The starting design is a 114-residue nanobody directed at a LytTR family transcriptional regulator from Plebeiobacterium sediminum, possibly a single domain of that protein. All structures and binding effects here are computed, and would take experiments to confirm.

Target sequence: MLKIVSSNRQIEYPNLYREPVFISPSYRNGFLVNKKHKYFMLKVCDIAYFIFENKNTYAVSFDKTFYNMNKTLESIETELNPADFFRTSRNTIINKEAFDNFELYFNGKLVVKLQNNLSDNIVISRAKAAAFKCWLDK

Starting nanobody: QVQLVESGGGLVQAEGSLRLSCLVSGDIFNDYAMGWYRQAPGKQREFVARITTTGFPTYADSVRGRFTISKDNSKKTLYLQMGSLQPEDTAVYYCRLFANGSYWGQGTQVTVSS

Backbone model:
């Protein structure tokens, strides 16, 4: 059996005389992270949110552990399934499973609370409020 | 094909205990976080408990201290030990596996009489 060379495209067979192979998005399942001189795989399903603070990007697990990321939030966002993660602001991406509730705030903003005091409250701008509500309701 | 099958539900008096089980068919049990959700009549499905791939549990405030989530990797089984049950815990309880796209069980009925 000939294996197709691994590339950025998912192709099972040569298609010189067939319909084009559909390419589906491939989302990241985990990040190689470092903590206290050890490296391990942090599974995306275990991440409650990502945050940029103090000049660093962190992934924050549901167990509240912070992991320093060597990636920008912009880069991370492109690798995550948008059904599961939402960029709430320039500084924060949240996992839908971490969401607890939101309240309406002045000028069309939202204040979002995560489960189990995982984070401080998150303010969502008026410009993103409708998209956020839609994303939650999917 | 992955299937999640809950069991252990039933009728119990207030302050009683039950243990729910969720058996996972297939080889993906250890690859993803898992959780329990519940749905009472006329209400939306709500989070109860979650356990990470590394075994760290998280609970809804309404059940913290009364419920314990755990898993047995060798038996491919997720558990929910429920203690100090109250009538408001009455619901259908669902097992969930947090793959890309979720897998859900069929649910098991828990009824707590006053």
């Amino acid at each position: 059996m000939l294996k197709i060379v691994s590339s950025n495209r998912q192709i099972e067979y040569p298609n010189l005389y067939r319909e084009p192979v559909f390419i589906s998005p491939s989302y990241r399942n985990g990040f190689l992270v470092n903590k206290k001189h050890k490296y391990f795989m942090l599974k995306v399903c275990d991440i409650a949110y990502f945050i940029f603070e103090n000049k660093n990007t962190y992934a924050v697990s549901f167990d509240k552990t912070f992991y320093n990321m060597n990636k920008t939030l912009e880069s991370i966002e492109t690798e995550l399934n948008p059904a599961d993660f939402f960029r709430t602001s320039r500084n924060t991406i949240i996992n839908k499973e971490a969401f607890d509730n939101f309240e309406l705030y002045f000028n069309g903003k939202l204040v979002v609370k995560l489960q189990n005091n995982l984070s401080d409250n998150i303010v969502i701008s008026r410009a993103k409020a409708a998209a956020f509500k839609c994303w939650l309701d999917k | 094909q992955v299937q999640l099958v809950e069991s252990g539900g039933g009728l119990v008096q207030a302050e009683g205990s039950l243990r729910l089980s969720c058996l996972v068919s297939g080889d993906i049990f250890n690859d993803y976080a898992m959780g329990w959700y519940r749905q009472a009549p006329g209400k939306q499905r709500e989070f109860v408990a979650r356990i990470t791939t590394t075994g760290f549990p998280t609970y809804a405030d309404s059940v913290r201290g009364r419920f314990t989530i755990s898993k047995d990797n060798s038996k491919k089984t997720l558990y929910l030990q429920m203690g100090s049950l109250q009538p408001e815990d009455t619901a259908v309880y669902y097992c969930r596996l947090f793959a890309n796209g979720s897998y859900w069980g069929q649910g098991t009925q828990v009824t707590v009489s006053s």

Residues are numbered sequentially along each chain, not by an antibody scheme. The nanobody's CDR1 rests on the target's Cys45 through Tyr32 and Ala33. In CDR2, Thr52 and Thr53 lie against the target's Asp46, with Thr53 also hydrogen bonding to it and touching Lys43. The binder's Arg50 and Phe56 meet target Phe62, and Phe56 extends to Asp63. The target's Glu97 is surrounded by framework Tyr37 and by Arg96 and Phe98 of CDR3, while framework Arg64 hydrogen bonds to target Asn116.

## Mutant 1: position 58

With threonine 58 changed to asparagine, the nanobody is predicted to bind more tightly than the starting design. Both versions of this CDR2 residue only graze the target's Phe62 and Asn116. An amide suits a polar neighbour such as Asn116, but no new contact appears to explain the gain. This mutant becomes the current lead.

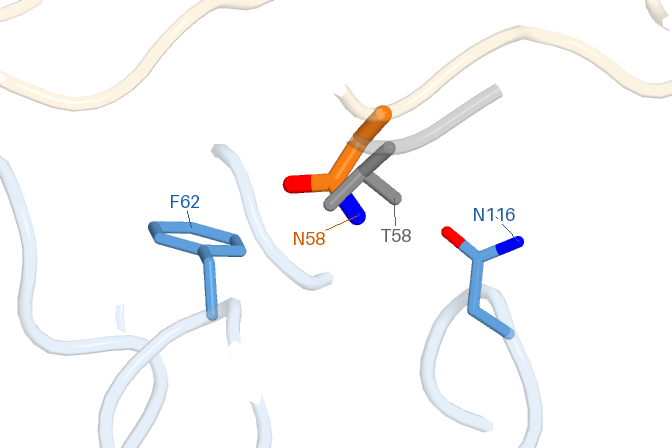
Threonine 58 to asparagine near target Phe62 and Asn116, with the old side chain gray, the new one orange and target residues blue. The close-ups each come from a single predicted structure, whose polar contacts are dashed; some don't hold up in repeat predictions, and the text doesn't count them.

## Mutant 2: position 98

Set against the current lead, phenylalanine 98 to tyrosine has inferior predicted binding. Either ring at this CDR3 position lies against the target's Glu97. The added hydroxyl gains no hydrogen bond, so it may be partly buried with nothing in return. Phe98 stays.

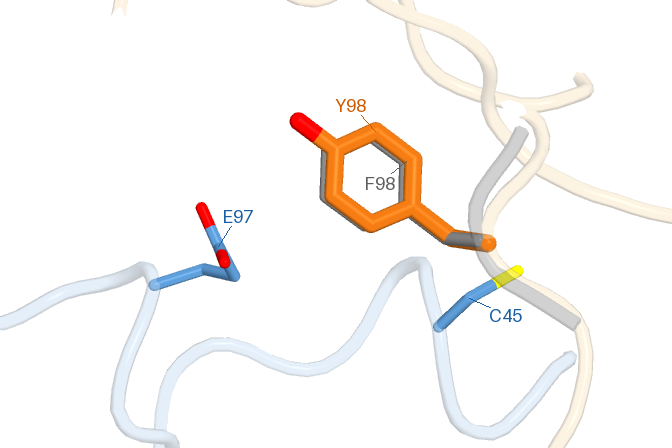
Phenylalanine 98 to tyrosine, with target Cys45 and Glu97.

## Mutant 3: positions 32 and 98

Tyrosine 32 to aspartate with phenylalanine 98 to leucine gives a far worse predicted binder. The original rings cover target Cys45 and Glu97 respectively, and the mutant has no reliable placement on the target. Losing two aromatic surfaces while adding a carboxylate near Cys45 could account for that, though the effects cannot be separated. Neither mutation is kept.

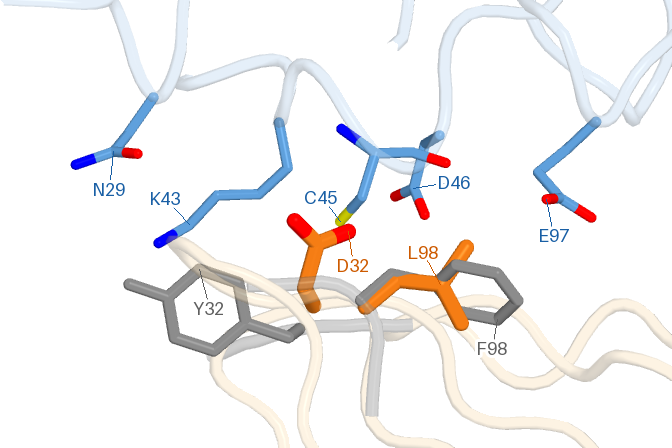
Tyrosine 32 to aspartate and phenylalanine 98 to leucine, laid onto the earlier pose near target Cys45 and Glu97.

## Mutant 4: position 100

The computed effect of asparagine 100 to glutamate is a large decrease in binding. In the current lead, this CDR3 asparagine hydrogen bonds to the target's Asn81; with glutamate, the model finds no convincing pose. Glutamate is longer, charged and unable to donate a hydrogen bond through its side chain, any of which might matter. Asn100 remains.

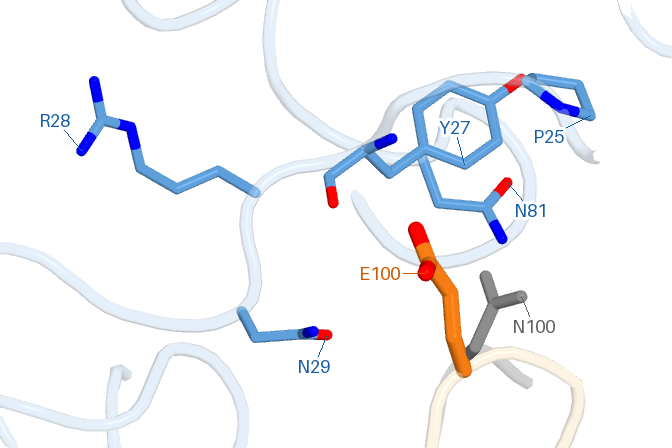
Asparagine 100 to glutamate, laid onto the earlier pose near target Arg28, Asn29 and Asn81.

## Mutant 5: positions 32 and 96

Comparing tyrosine 32 to leucine plus arginine 96 to tyrosine with the current lead, the predicted advantage goes to the lead by a wide margin. Leu32 only brushes the target's Cys45, where tyrosine rests against it. Tyr96 touches and hydrogen bonds to target Glu97, but arginine's salt bridge is gone.

The binder's Asp31 also trades its backbone hydrogen bond to target Lys43 for a salt bridge. The new contacts apparently fail to repay the losses, and both mutations are dropped.

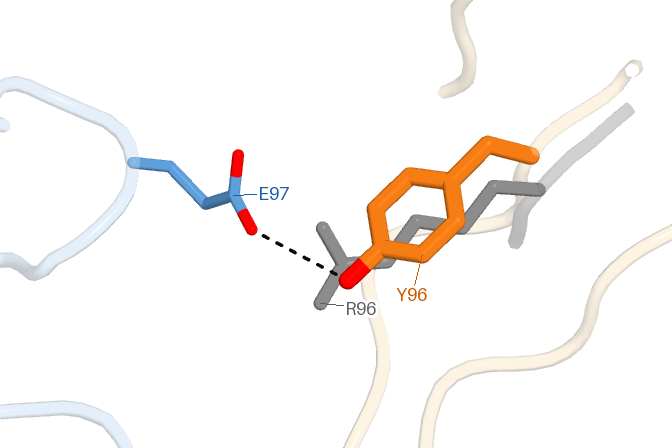
Arginine 96 to tyrosine beside target Glu97.

## Mutant 6: positions 33 and 54

The mutant carrying alanine 33 to isoleucine and threonine 54 to lysine is predicted to bind far more loosely. In the current lead, Ala33 sits against target Cys45 and Thr54 is at the fringe of target Asp46. Lysine might seem a good partner for that acid, but no dependable pose emerges. Isoleucine could crowd the space that alanine fills, although either mutation may be responsible. The lead is unchanged.

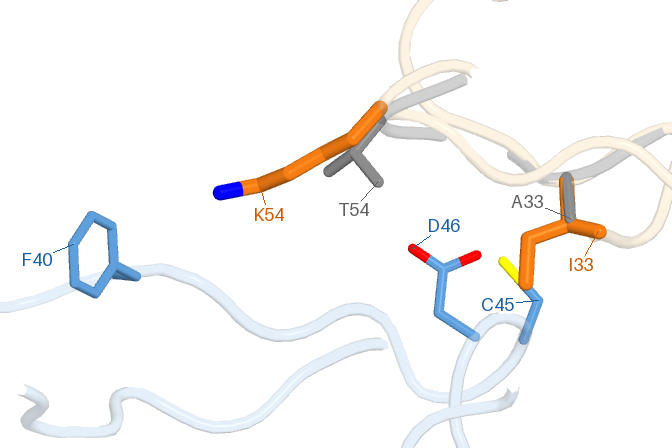
Alanine 33 to isoleucine and threonine 54 to lysine, laid onto the earlier pose near target Phe40, Cys45 and Asp46.

## Mutant 7: position 32

Tyrosine 32 to arginine proves inferior to the current lead in modelled binding. The ring's contact with target Cys45 gives way to a positive charge close to target Lys43, and the binder's Asp31 loses its backbone hydrogen bond to that lysine. Repulsion probably unsettles this part of CDR1. Tyr32 is retained.

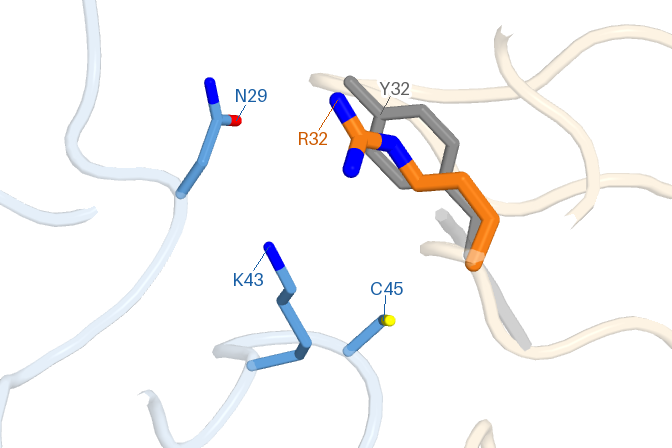
Tyrosine 32 to arginine, with target Asn29, Lys43 and Cys45.

## Mutant 8: positions 31 and 52

Aspartate 31 to serine together with threonine 52 to leucine makes a better predicted binder. Ser31 preserves the hydrogen bond to target Lys43, which uses the binder's backbone and needs no acidic side chain. Leu52 keeps threonine's contact with target Asp46 and also reaches Phe62.

A longer hydrophobic side chain meeting an aromatic ring is a plausible source of the gain, but serine may contribute too. Both mutations enter the current lead, alongside Asn58.

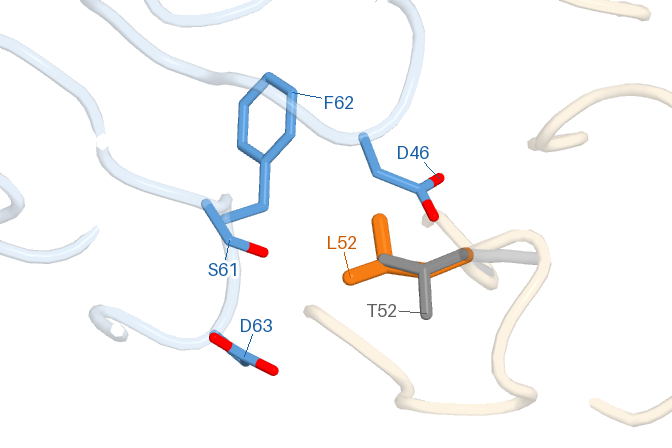
Threonine 52 to leucine among target Asp46, Ser61, Phe62 and Asp63.

## Mutant 9: position 50

For arginine 50 to tyrosine, predicted binding falls sharply. In the current lead, Arg50 lies along the target's Phe62 and hydrogen bonds to both Gln115 and the backbone of Glu97. The tyrosine mutant cannot be placed with confidence. A rigid ring with one hydroxyl is probably unable to replace a flexible side chain that donates several hydrogen bonds. Arg50 stays.

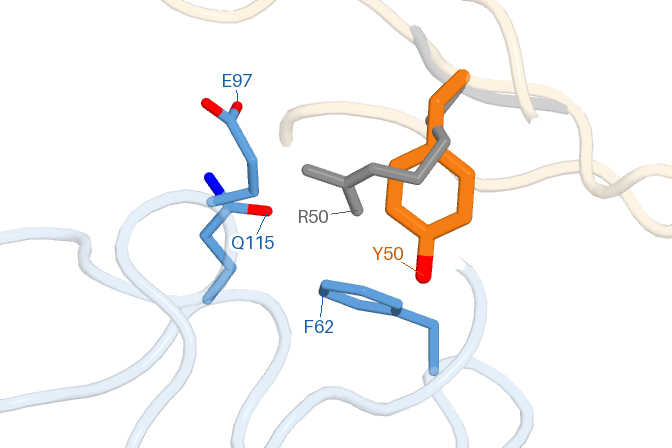
Arginine 50 to tyrosine, laid onto the earlier pose with target Phe62, Glu97 and Gln115.

## Mutant 10: positions 52 and 53

Between the current lead and leucine 52 to valine plus threonine 53 to tyrosine, the prediction strongly favors the lead. Leu52 spans target Asp46 and Phe62, while Thr53 touches Lys43 and holds Asp46 through both backbone and side chain. The mutant has no trustworthy pose. Valine may be too short to reach Phe62, and tyrosine too large to reproduce threonine's hydrogen bonding. Neither is carried forward.

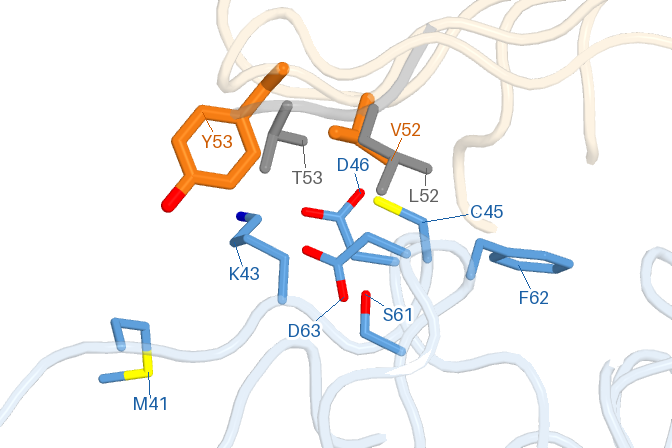
Leucine 52 to valine and threonine 53 to tyrosine, laid onto the earlier pose near target Lys43, Asp46 and Phe62.

## Mutant 11: position 99

With alanine 99 changed to tryptophan, the nanobody is expected to bind much more loosely. Neither residue at this CDR3 position makes a lasting contact with the target, yet the nanobody shifts its pose. The bulky ring may act indirectly through the loop's shape, but the contacts do not settle this. The current lead keeps alanine.

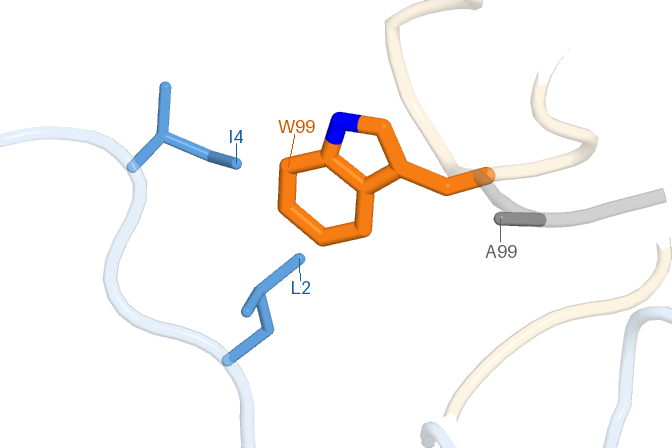
Alanine 99 to tryptophan, with target Leu2 and Ile4.

## Mutant 12: positions 32 and 53

Measured only by prediction, tyrosine 32 to asparagine with threonine 53 to isoleucine is far inferior to the current lead. The pair removes the ring on target Cys45 and the hydroxyl that bonds to target Asp46, and the pose becomes uncertain. Isoleucine branches like threonine but offers the carboxylate only hydrocarbon, a likely cost alongside the lost ring. Both are discarded.

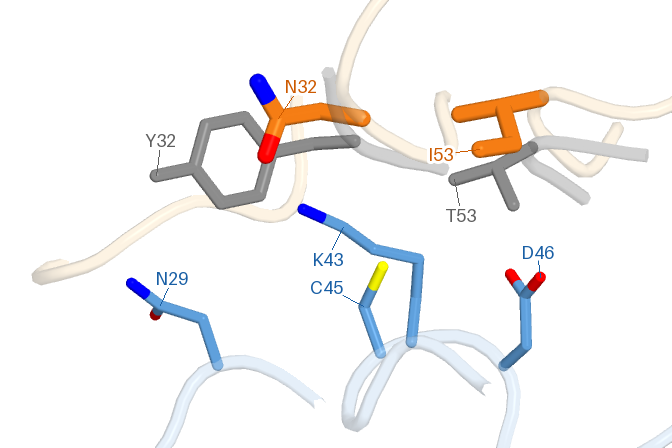
Tyrosine 32 to asparagine and threonine 53 to isoleucine, laid onto the earlier pose near target Lys43, Cys45 and Asp46.

## Mutant 13: positions 53 and 96

Threonine 53 to histidine with arginine 96 to proline yields a much worse computed binder. The original residues hold the target's Asp46 and Glu97 respectively, and no credible pose survives their replacement. Histidine can hydrogen bond, but with a different reach, while proline cannot form a salt bridge and may distort the base of CDR3. The current lead stands.

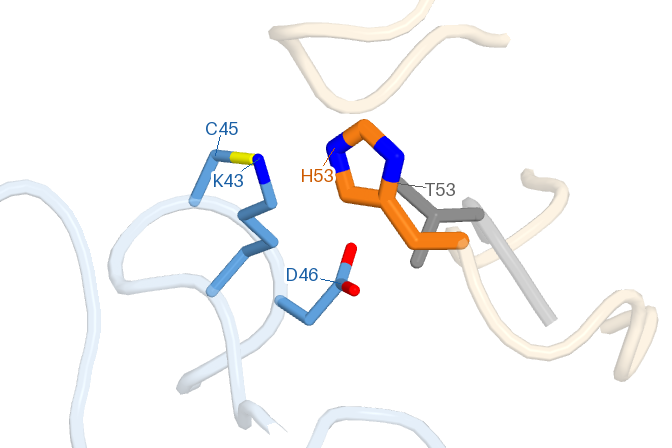
Threonine 53 to histidine, with target Lys43, Cys45 and Asp46.

## Mutant 14: positions 29 and 99

Phenylalanine 29 to aspartate with alanine 99 to tryptophan brings a large increase in predicted binding. Neither binder position touches the target steadily, before or after, and the differences appear elsewhere. Leu52 gains contact with target Asp63, Asn58 hydrogen bonds to target Asn116, and Phe98 reaches target Cys45. In CDR1, Tyr32 and Ala33 leave Cys45, and Ser31 loses its bond to target Lys43.

Trp99 alone does badly on the same background, so Asp29 makes the difference in its presence, though Asp29 by itself is untested. Replacing the phenylalanine may reshape CDR1 and let the other loops settle closer. Both mutations join the current lead.

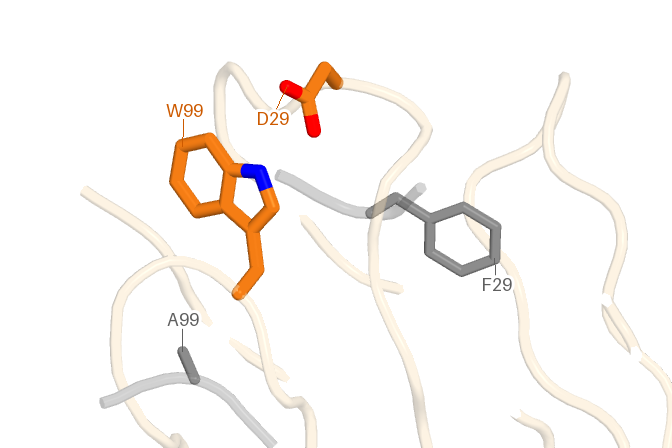
Phenylalanine 29 to aspartate and alanine 99 to tryptophan, with the old binder laid onto the new pose and no target residue near enough to draw.

## Mutant 15: positions 52 and 56

For leucine 52 to threonine plus phenylalanine 56 to aspartate versus the current lead, the modelled advantage lies heavily with the lead. Leu52 now touches target Asp46, Phe62 and Asp63, and Phe56 rests on Asp63. The mutant has no well-defined pose. Threonine gives up hydrophobic reach, and aspartate would put like charges together at Asp63, so both could contribute. Neither is adopted.

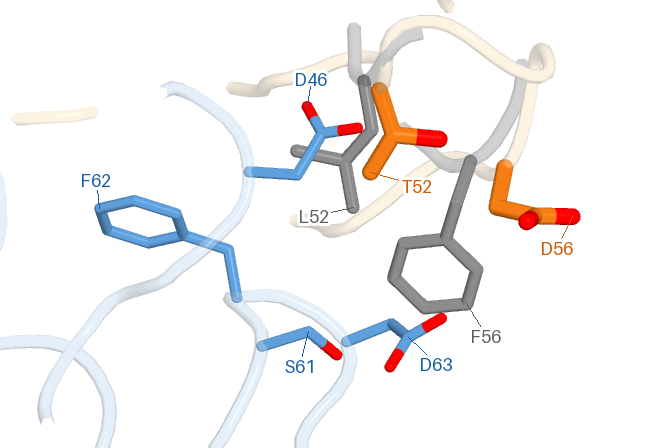
Leucine 52 to threonine and phenylalanine 56 to aspartate, with target Asp46, Phe62 and Asp63.

## Mutant 16: positions 52 and 96

The mutant with leucine 52 to threonine and arginine 96 to aspartate is predicted to bind far more loosely. It gives up leucine's broad contact and replaces the salt bridge to target Glu97 with a second acid, leaving no reliable pose. Since the starting design accommodates Thr52, charge reversal is the likelier cause, although it is not tested alone. The current lead is kept.

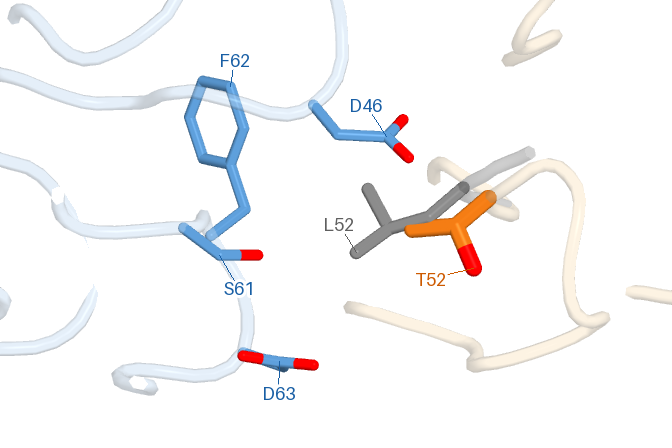
Leucine 52 to threonine, laid onto the earlier pose with target Asp46, Phe62 and Asp63.

## The best design and what the target wants

Mutant 14 is the best overall, with a confidently modelled interface and far better predicted binding than the start. It carries Asp29, Ser31, Leu52, Asn58 and Trp99.

Final sequence: QVQLVESGGGLVQAEGSLRLSCLVSGDIDNSYAMGWYRQAPGKQREFVARILTTGFPNYADSVRGRFTISKDNSKKTLYLQMGSLQPEDTAVYYCRLFWNGSYWGQGTQVTVSS

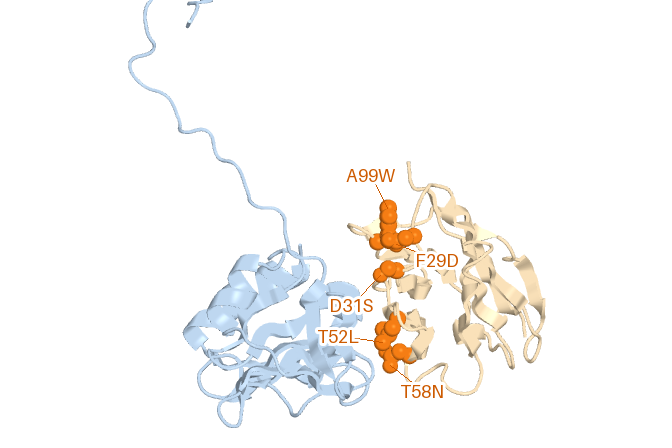
The whole final complex, with the target pale blue, the binder pale orange and side chains that differ from the start as orange spheres.

The predictions favor positive charge and hydrogen bond donors around the target's Glu97. The binder's Arg50 and Arg96 form salt bridges to it, Tyr37 adds a hydrogen bond, and Phe98 lies against both it and Cys45. Target Asp46 suits the small hydroxyl side chain of Thr53, while the Phe62 and Asp63 loop suits the hydrophobic bulk of Leu52 and Phe56.

The edges are mostly polar. The binder's Asn58, Arg64 and Tyr59 backbone hydrogen bond to target Asn116, and its Asn100 now bonds to target Asn29. Target Gln115 meets the binder's Arg50 and Phe47.

Single mutations argue against tyrosine at binder positions 50 and 98, glutamate at 100, arginine at 32, and tryptophan at 99 while Phe29 remains. Paired mutations suggest, less firmly, keeping Thr53 and Arg96 and avoiding acids opposite target Asp63 or Glu97. The predictions favor preserving this CDR2, CDR3 and framework surface, and judging mutations outside it in combination, since they can change how it meets the target.